The target is chlorocatechol 1,2-dioxygenase from Pseudomonadota.

Target sequence: MANRAETVIGEIVKAVREVLKRHDVTFEEYRAGVGFLMQYAKAPEYEIPLVCDLWFNATITDNEMNHRKGSVTNVEGPYFLESIPTITDRIKTRGDGGEELIIEGKVVDLAGKPVEGAELYIWHSDHEGEYSGFNPEISPDFYRGKKIIDSTGAFSIRTVVPVPYMIPHQGPSGKMLELMGRHPWRPAHVHFKVRAPGFLEHTTQAYFAGEKWVDSDCVEAVRPALVHKLQERGGVKVLKKDFVLDPA

Starting nanobody, numbered sequentially along the chain: QVQLVESGGGLVQAGGSLRLSCAASGFTSYVWRMEWYRQAPGKEREGRERIAVIGHGTRYADSVKGRFTISRDNAKNTVYLQMNSLKPEDTAVYYCNVKVKTSLTDLESYWGQGTQVTVSA

Backbone model:
Amino acid sequence: MANRAETVIGEIVKAVREVLKRHDVTFEEYRAGVGFLMQYAKAPEYEIPLVCDLWFNATITDNEMNHRKGSVTNVEGPYFLESIPTITDRIKTRGDGGEELIIEGKVVDLAGKPVEGAELYIWHSDHEGEYSGFNPEISPDFYRGKKIIDSTGAFSIRTVVPVPYMIPHQGPSGKMLELMGRHPWRPAHVHFKVRAPGFLEHTTQAYFAGEKWVDSDCVEAVRPALVHKLQERGGVKVLKKDFVLDPA
Amino acid sequence: QVQLVESGGGLVQAGGSLRLSCAASGFTSYVWRMEWYRQAPGKEREGRERIAVIGHGTRYADSVKGRFTISRDNAKNTVYLQMNSLKPEDTAVYYCNVKVKTSLTDLESYWGQGTQVTVSA
Repeated sequence: MANRAETVIGEIVKAVREVLKRHDVTFEEYRAGVGFLMQYAKAPEYEIPLVCDLWFNATITDNEMNHRKGSVTNVEGPYFLESIPTITDRIKTRGDGGEELIIEGKVVDLAGKPVEGAELYIWHSDHEGEYSGFNPEISPDFYRGKKIIDSTGAFSIRTVVPVPYMIPHQGPSGKMLELMGRHPWRPAHVHFKVRAPGFLEHTTQAYFAGEKWVDSDCVEAVRPALVHKLQERGGVKVLKKDFVLDPA
Repeated sequence: QVQLVESGGGLVQAGGSLRLSCAASGFTSYVWRMEWYRQAPGKEREGRERIAVIGHGTRYADSVKGRFTISRDNAKNTVYLQMNSLKPEDTAVYYCNVKVKTSLTDLESYWGQGTQVTVSA
């Protein structure tokens, strides 16, 4: 009986061999491919996680839904930070740009019952596409917040609308995208993580209907259930997003 | 080792134009962001103003918006600053700055030696 690694890796190798055979890949093309992989050996350490996220991470988060009935999961990305400000109604911003946004909704279980004590983590890029804590010019206290959900399950958090940004694209991952005729842009998005005792951890994103790149996300992470039409309330944009948690 | 060489400065009459270049050499990691700064006469180094940025897009200080344009040529490892409608208050030493990212959290900053721009009335 083959172990898990032998089964999965063996099937990956078989699939790759089939593609190489079907397209009559030449020795010169093979050597170019080896050279491409060697570029990662000298690239910044984030390049290997990046290329894996470009092709495979969203598939893995989709697989999680085979074991869940609640809200749709999505990729975490590389910018989550564990230690962030606990907030009541506002994510700290620098006040030097960005359109105002209210994020509101409820955290509930599969029966629709509020999940009191749930920790809702929110993070997103600033108006230049930079993440706090990953740009030393931006304190990690900004553009991030942890909301503790009360007995109503409801939350309402003020922040700013994030902008589209390019993934790192000057290295081998970006060269691969260019060769394939693809661009390195992600659509504007907000990241979420929800933790609560007795529930599976939930990680996801929200995207905005009609925004640039929503239909051509370079990470191919956008899913229809995660695309939201922003509402307006008194001239302020509103993202309505509920979280339905799965029991552990 | 990364070295940055600015060029294209000089003396120009108000209303004129200059194009600054910053040629980068010697880097083994790729450039995350390129920026232009200026240091007005009599100001200390800490008083440098960031006037243009090219990274995920371009951004300009209010004092130069609509008049200056930053661009880059990755094949030549060169960043440019096109300066139009120059004013006497634009007189300064102009520095390029290149930020190189070796990990998600590490950002190294490199500075050129500067190029003088003088705008006469």

All structures and binding effects described here are computed predictions, not laboratory measurements.

Round 1 introduces Y30F in the binder's CDR1 and S103G in CDR3. The model cannot place the starting design reliably, so neither old residue has assignable contacts. With these mutations, predicted affinity decreases, and both are dropped. The variant loses two hydroxyl groups and gains backbone flexibility, but its placement is also uncertain, leaving the decline unexplained.

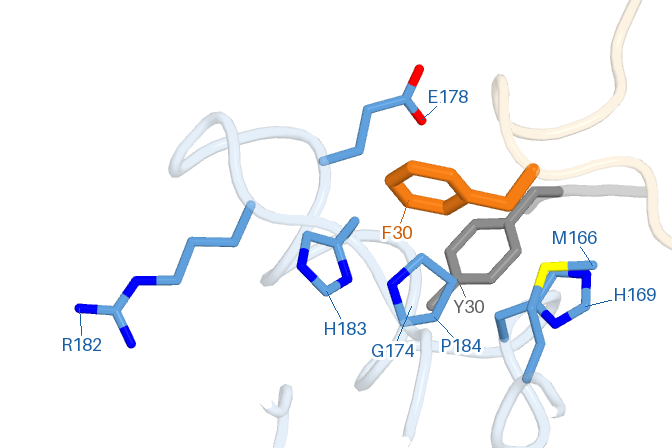
Y30F near target Met166, His169 and Arg182, with the old binder overlaid on the new pose (old side chain gray, new orange, target residues blue). The close-ups each come from a single predicted structure, whose polar contacts are dashed; the text goes by what most predictions agree on, which may be fewer bonds.

Round 2 combines Y30T in CDR1, G55S in CDR2 and K99I in CDR3, all at positions without established contacts. Together they lower predicted affinity, and the starting design is kept. An aromatic ring, a flexible glycine and a positive charge disappear at once, and without a dependable pose their effects cannot be separated.

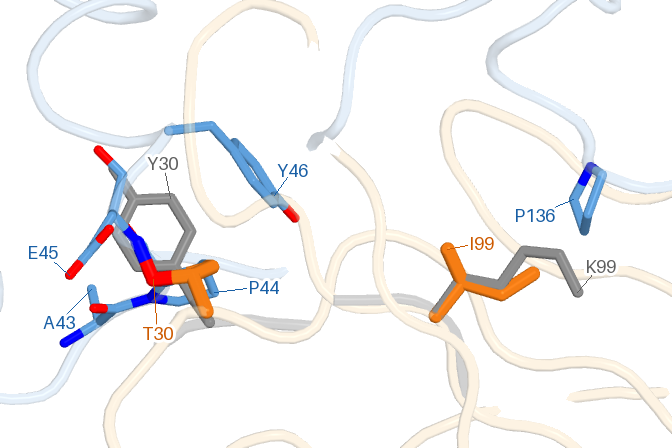
Y30T and K99I with target Pro44, Tyr46 and Pro136, the old binder overlaid on the new pose.

Round 3 makes R50H in CDR2 with S103T and L104Y in CDR3, where the old residues likewise have no known partners. The variant is predicted to engage the target less strongly than the starting design and is set aside. It trades a long cation for a mostly neutral ring and enlarges two loop residues, but no reliable contacts emerge to explain the result.

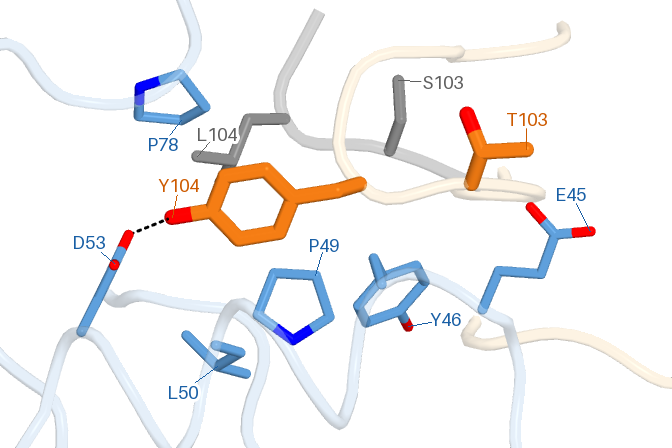
L104Y and S103T with target Tyr46, Leu50 and Pro78, the old binder overlaid on the new pose.

Round 4 pairs V31T in CDR1 with R50N, again without a defined starting interface. So mutated, the binder is expected to bind less strongly, and neither change is kept. Its position remains unresolved. Threonine preserves valine's shape while adding polarity, and asparagine removes arginine's charge and reach; either could matter.

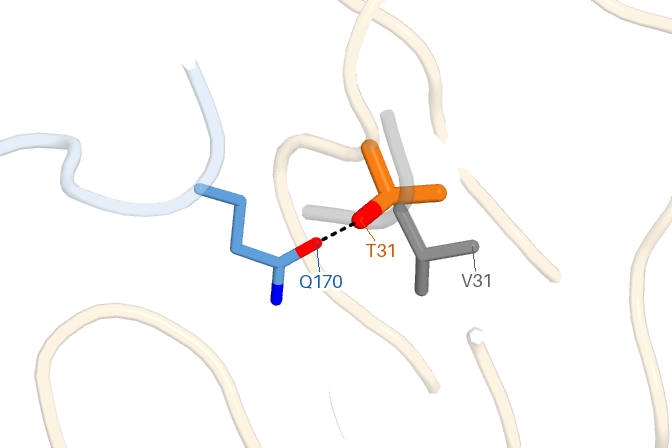
V31T beside target Gln170.

Round 5 applies Y30I along with L104W and L107S in CDR3, none of whose original residues has assignable contacts. The set amounts to a predicted downgrade in binding, so the starting design stays. It redistributes hydrophobic bulk without settling the pose, and the cause is unclear.

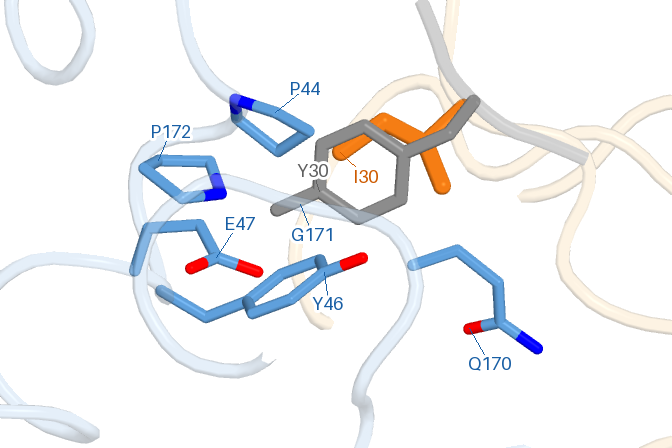
Y30I with target Pro44, Tyr46 and Gln170.

Round 6 changes neighboring CDR3 residues through S103R and L104F, neither serine nor leucine having known partners. With this pair, predicted affinity increases, and the variant becomes the best design so far. The model now finds a credible pose, with Arg103 against target Glu45 and Phe104 among target Tyr46, Pro78, Tyr79 and Phe134. A phenyl ring plausibly suits this ring-rich patch, although the gain cannot be assigned to either mutation alone.

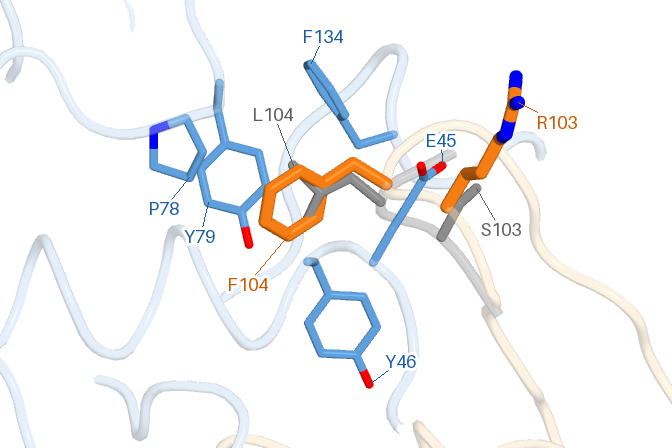
L104F and S103R with target Glu45, Tyr46, Pro78, Tyr79 and Phe134.

Round 7 adds Y30W and R50N to that design. Binder Tyr30 rests against target Ala43, Pro44, Gly171 and Pro172, while Arg50 forms a salt bridge with target Glu128. The mutations sharply lower predicted affinity and are discarded. The binder no longer has a dependable placement. Asparagine cannot sustain the ion pair, and tryptophan may fit poorly on the surface that accommodates tyrosine.

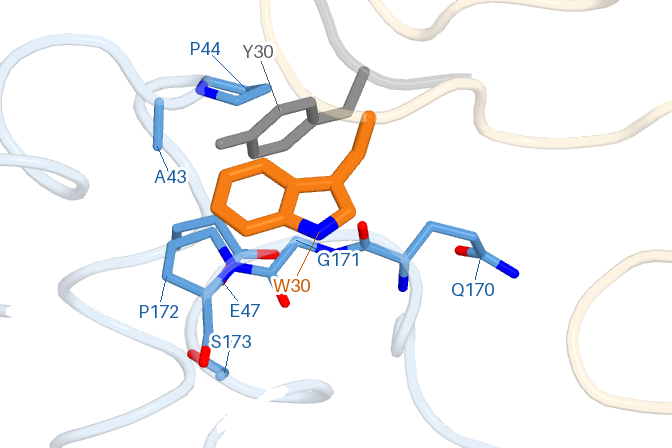
Y30W with target Ala43, Pro44, Gly171 and Pro172, the variant overlaid on the earlier pose.

Round 8 tests Y30L with T105M. Tyr30 has the same partners, and Thr105 in CDR3 lies against target Phe134. This variant is predicted to engage the target far less strongly than the best design so far, which is retained. The pose becomes uncertain. Leucine lacks the flat face that tyrosine can offer to proline and glycine, and methionine may be too long for threonine's place.

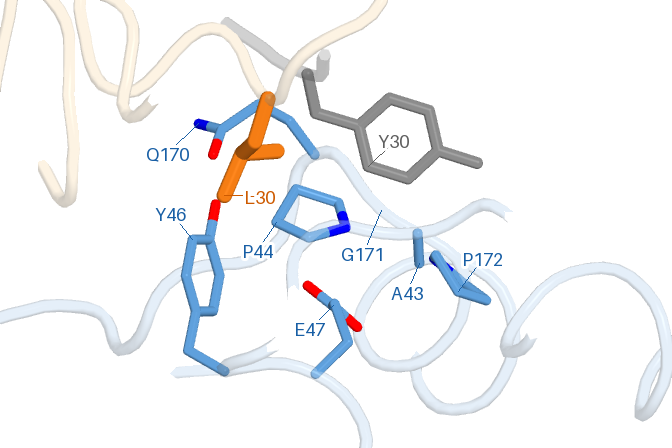
Y30L with target Pro44, Gly171 and Pro172, the variant overlaid on the earlier pose.

Round 9 combines Y30I with D106T. Tyr30 again starts on the target's proline and glycine patch, whereas Asp106 in CDR3 has no persistent partner. With both changes, the binder is expected to bind much less strongly, and they are rejected. No reliable pose survives. Since Asp106 contributes no lasting contact, losing the tyrosine is the likelier cause, though an effect on CDR3 shape remains possible.

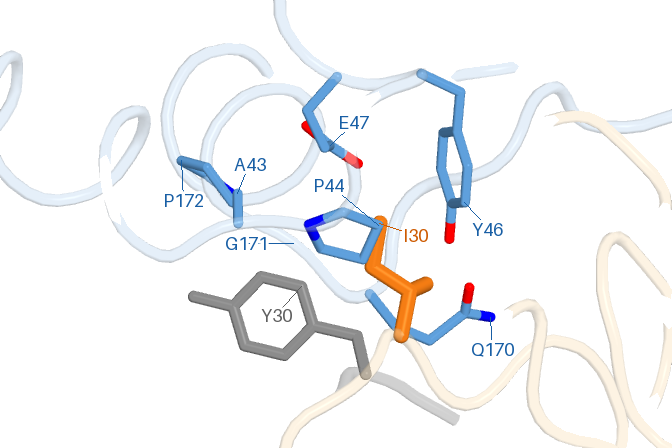
Y30I with target Ala43, Pro44, Gly171 and Pro172, the variant overlaid on the earlier pose.

Round 10 makes Y30H and T105S, altering the residues that meet target Pro44 and its surroundings and target Phe134, respectively. The pair is a large predicted downgrade and is not carried forward. The model again cannot place the binder. Histidine is smaller and more polar than tyrosine, and serine lacks threonine's methyl group, so packing may suffer at both sites.

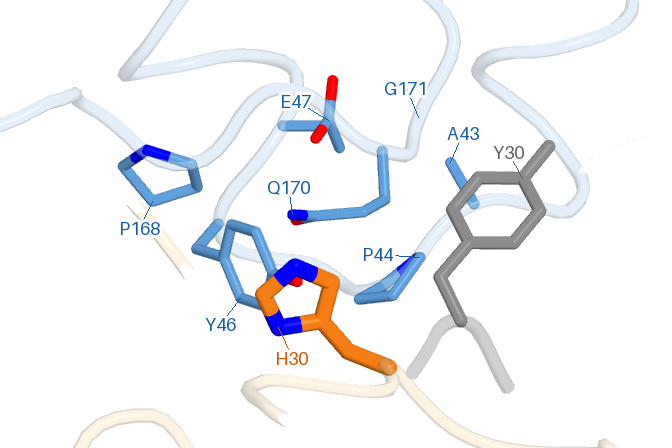
Y30H with target Pro44, Gln170 and Gly171, the variant overlaid on the earlier pose.

Round 11 introduces F104G and D106K. Phe104 sits among target Tyr46, Pro78, Tyr79 and Phe134, and Asp106 has no lasting contact. After these mutations, predicted affinity stays about the same, so the round 6 design remains. Gly104 only grazes target Glu45 and Phe134, but Lys106 leans on Phe134 and the binder shifts. Binder Trp32 moves from target Tyr46 to Ile167, and Tyr30 leaves target Ala43. Binder Arg33 exchanges its salt bridge with target Glu137 for one with Glu128 and also meets Glu130. These gains may offset the missing ring, which evidently is not essential.

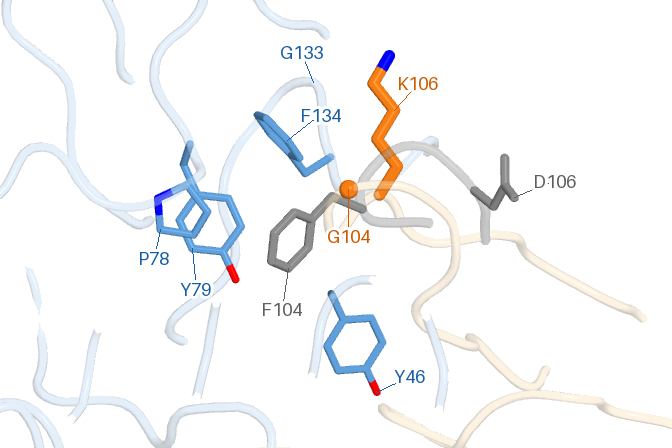
F104G and D106K with target Tyr46, Pro78, Tyr79 and Phe134.

Round 12 makes S29G in CDR1 and S109V in CDR3, replacing serines that have no steady partners. The pair raises predicted affinity and gives the new best design so far. Gly29 brushes target Pro44, and Val109 settles against target Pro136 and Glu137. The binder shifts, with the same contact exchanges at Tyr30, Trp32 and Arg33 as in round 11. Valine's added nonpolar contact is a plausible source of the gain, but glycine may also help CDR1 adjust.

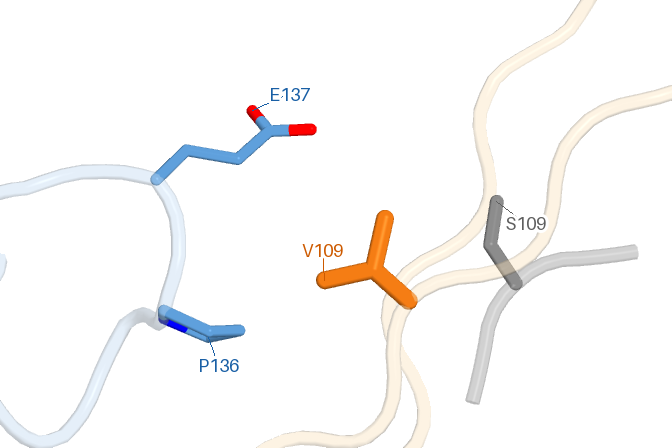
S109V with target Pro136 and Glu137.

Round 13 applies Y30L, R50I and V109I to this design. Tyr30 now contacts target Pro44, Tyr46, Gln170 and Gly171, Arg50 pairs with target Glu128, and Val109 covers target Pro136 and Glu137. The variant is predicted to engage the target far more weakly and is discarded. Its placement is unreliable. Loss of the ring and the salt bridge probably outweighs the modest enlargement at position 109, whose own effect is unknown.

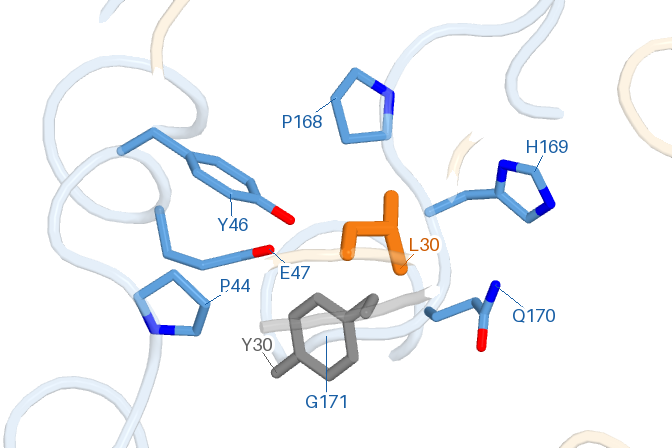
Y30L with target Pro44, Tyr46, Gln170 and Gly171, the variant overlaid on the earlier pose.

Round 14 reshapes CDR3 with R103S, F104L and D106G. Arg103 only skims target Tyr46, Phe104 lies against target Tyr46, Pro49 and Pro78, and Asp106 lightly meets target Gly133 and Phe134. So changed, the binder is expected to bind more strongly, and it becomes the best design so far. Ser103 still skims Tyr46, Leu104 nestles against target Tyr46, Leu50 and Pro78, and Gly106 has no regular partner. A backbone hydrogen bond between binder Leu107 and target Phe134 is lost. Leucine may suit the shifted pose, or glycine may relax the loop. Positions 103 and 104 have returned to their starting residues, so the round 6 mutations are dispensable in this background.

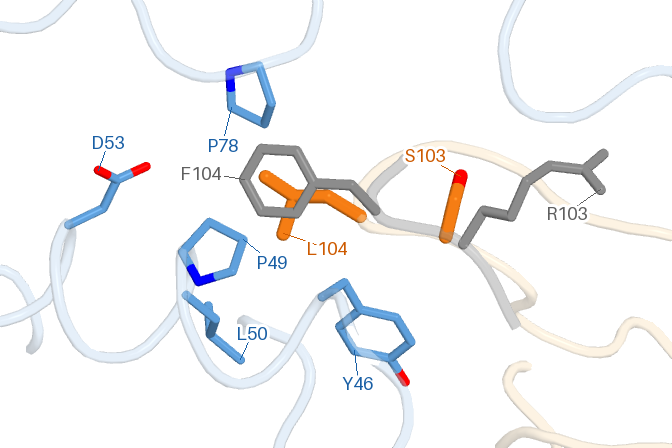
F104L and R103S with target Tyr46, Pro49, Leu50 and Pro78.

Round 15 combines Y30L, R50L and L107F. Tyr30 contacts target Pro44, Gln170 and Gly171, Arg50 keeps its salt bridge to target Glu128, and Leu107 rests on target Asn135. The combination is a major downgrade in predicted binding and is dropped. The pose is no longer dependable. As in round 13, removing both the tyrosine and the arginine could suffice, so phenylalanine at 107 cannot be judged separately.

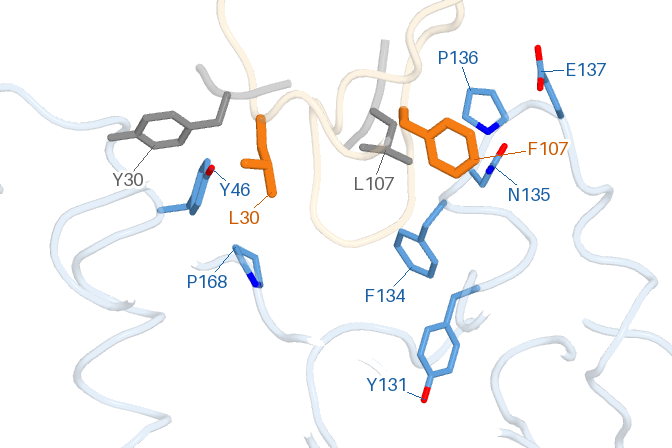
Y30L and L107F with target Tyr46, Phe134, Asn135 and Pro168, the variant overlaid on the earlier pose.

Round 16 makes G29D in CDR1 with N97R and S103P in CDR3. Gly29 grazes target Pro44, Asn97 hydrogen-bonds to target Glu137, and Ser103 is in slight contact with target Tyr46. With these mutations, predicted affinity falls steeply, and none is kept. The binder cannot be placed with confidence. Arginine could in principle pair with Glu137 but may be too long here, while aspartate and proline restrict backbone conformations that the loops may need.

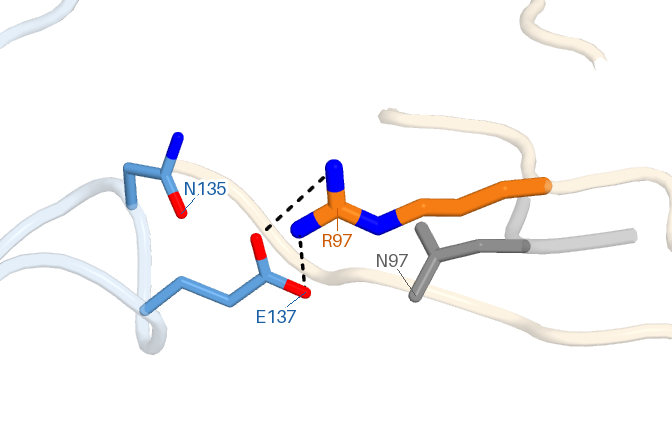
N97R with target Asn135 and Glu137.

The overall best is the round 14 design, which differs from the start by S29G, D106G and S109V. It is predicted to bind far better than the starting nanobody, with moderate confidence in the modelled interface.

Final sequence: QVQLVESGGGLVQAGGSLRLSCAASGFTGYVWRMEWYRQAPGKEREGRERIAVIGHGTRYADSVKGRFTISRDNAKNTVYLQMNSLKPEDTAVYYCNVKVKTSLTGLEVYWGQGTQVTVSA

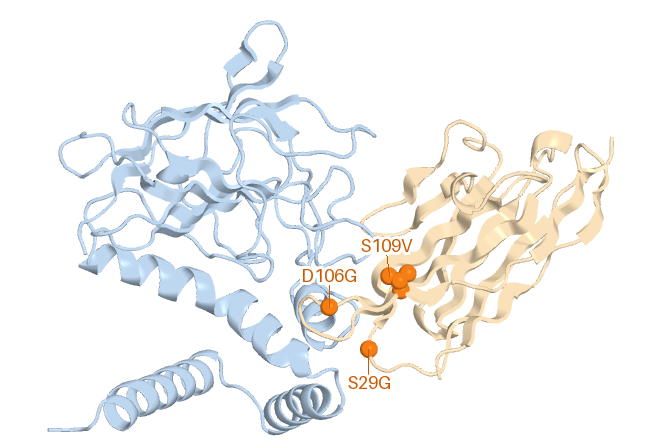
The final complex, with the target pale blue, the binder pale orange and side chains differing from the start shown as orange spheres.

The predictions favor a binder that meets this target's acidic loop residues with positive charges and hydrogen bonds. Binder Arg33, Arg50 and Arg59 converge on target Glu128, with Arg33 and Trp32 also engaging Glu130, while binder Lys99 and Asn97 hold target Glu137. Binder Glu35 lies near that same glutamate, a possible repulsion that remains untested. Binder His56 hydrogen-bonds to the target backbone at Gly129 and Met166, and binder Asn74 and the Val31 backbone bond to target Gln170.

Around this polar network, the predictions favor tyrosine at binder position 30, against target Pro44, Gln170 and Gly171, with Trp32 covering target Ile167 and Pro168. In CDR3 they favor leucine at 104 for target Tyr46, Leu50 and Pro78, threonine at 105 for target Pro78, Tyr79 and Phe134, and valine at 109 for target Pro136 and Glu137. Glycine suits positions 29 and 106, and position 104 tolerates some variation. The changes to avoid are chiefly replacements of Tyr30 or Arg50, with caution also warranted at Thr105 and Asn97. Every variant altering one of these is predicted to bind worse, although none is mutated alone.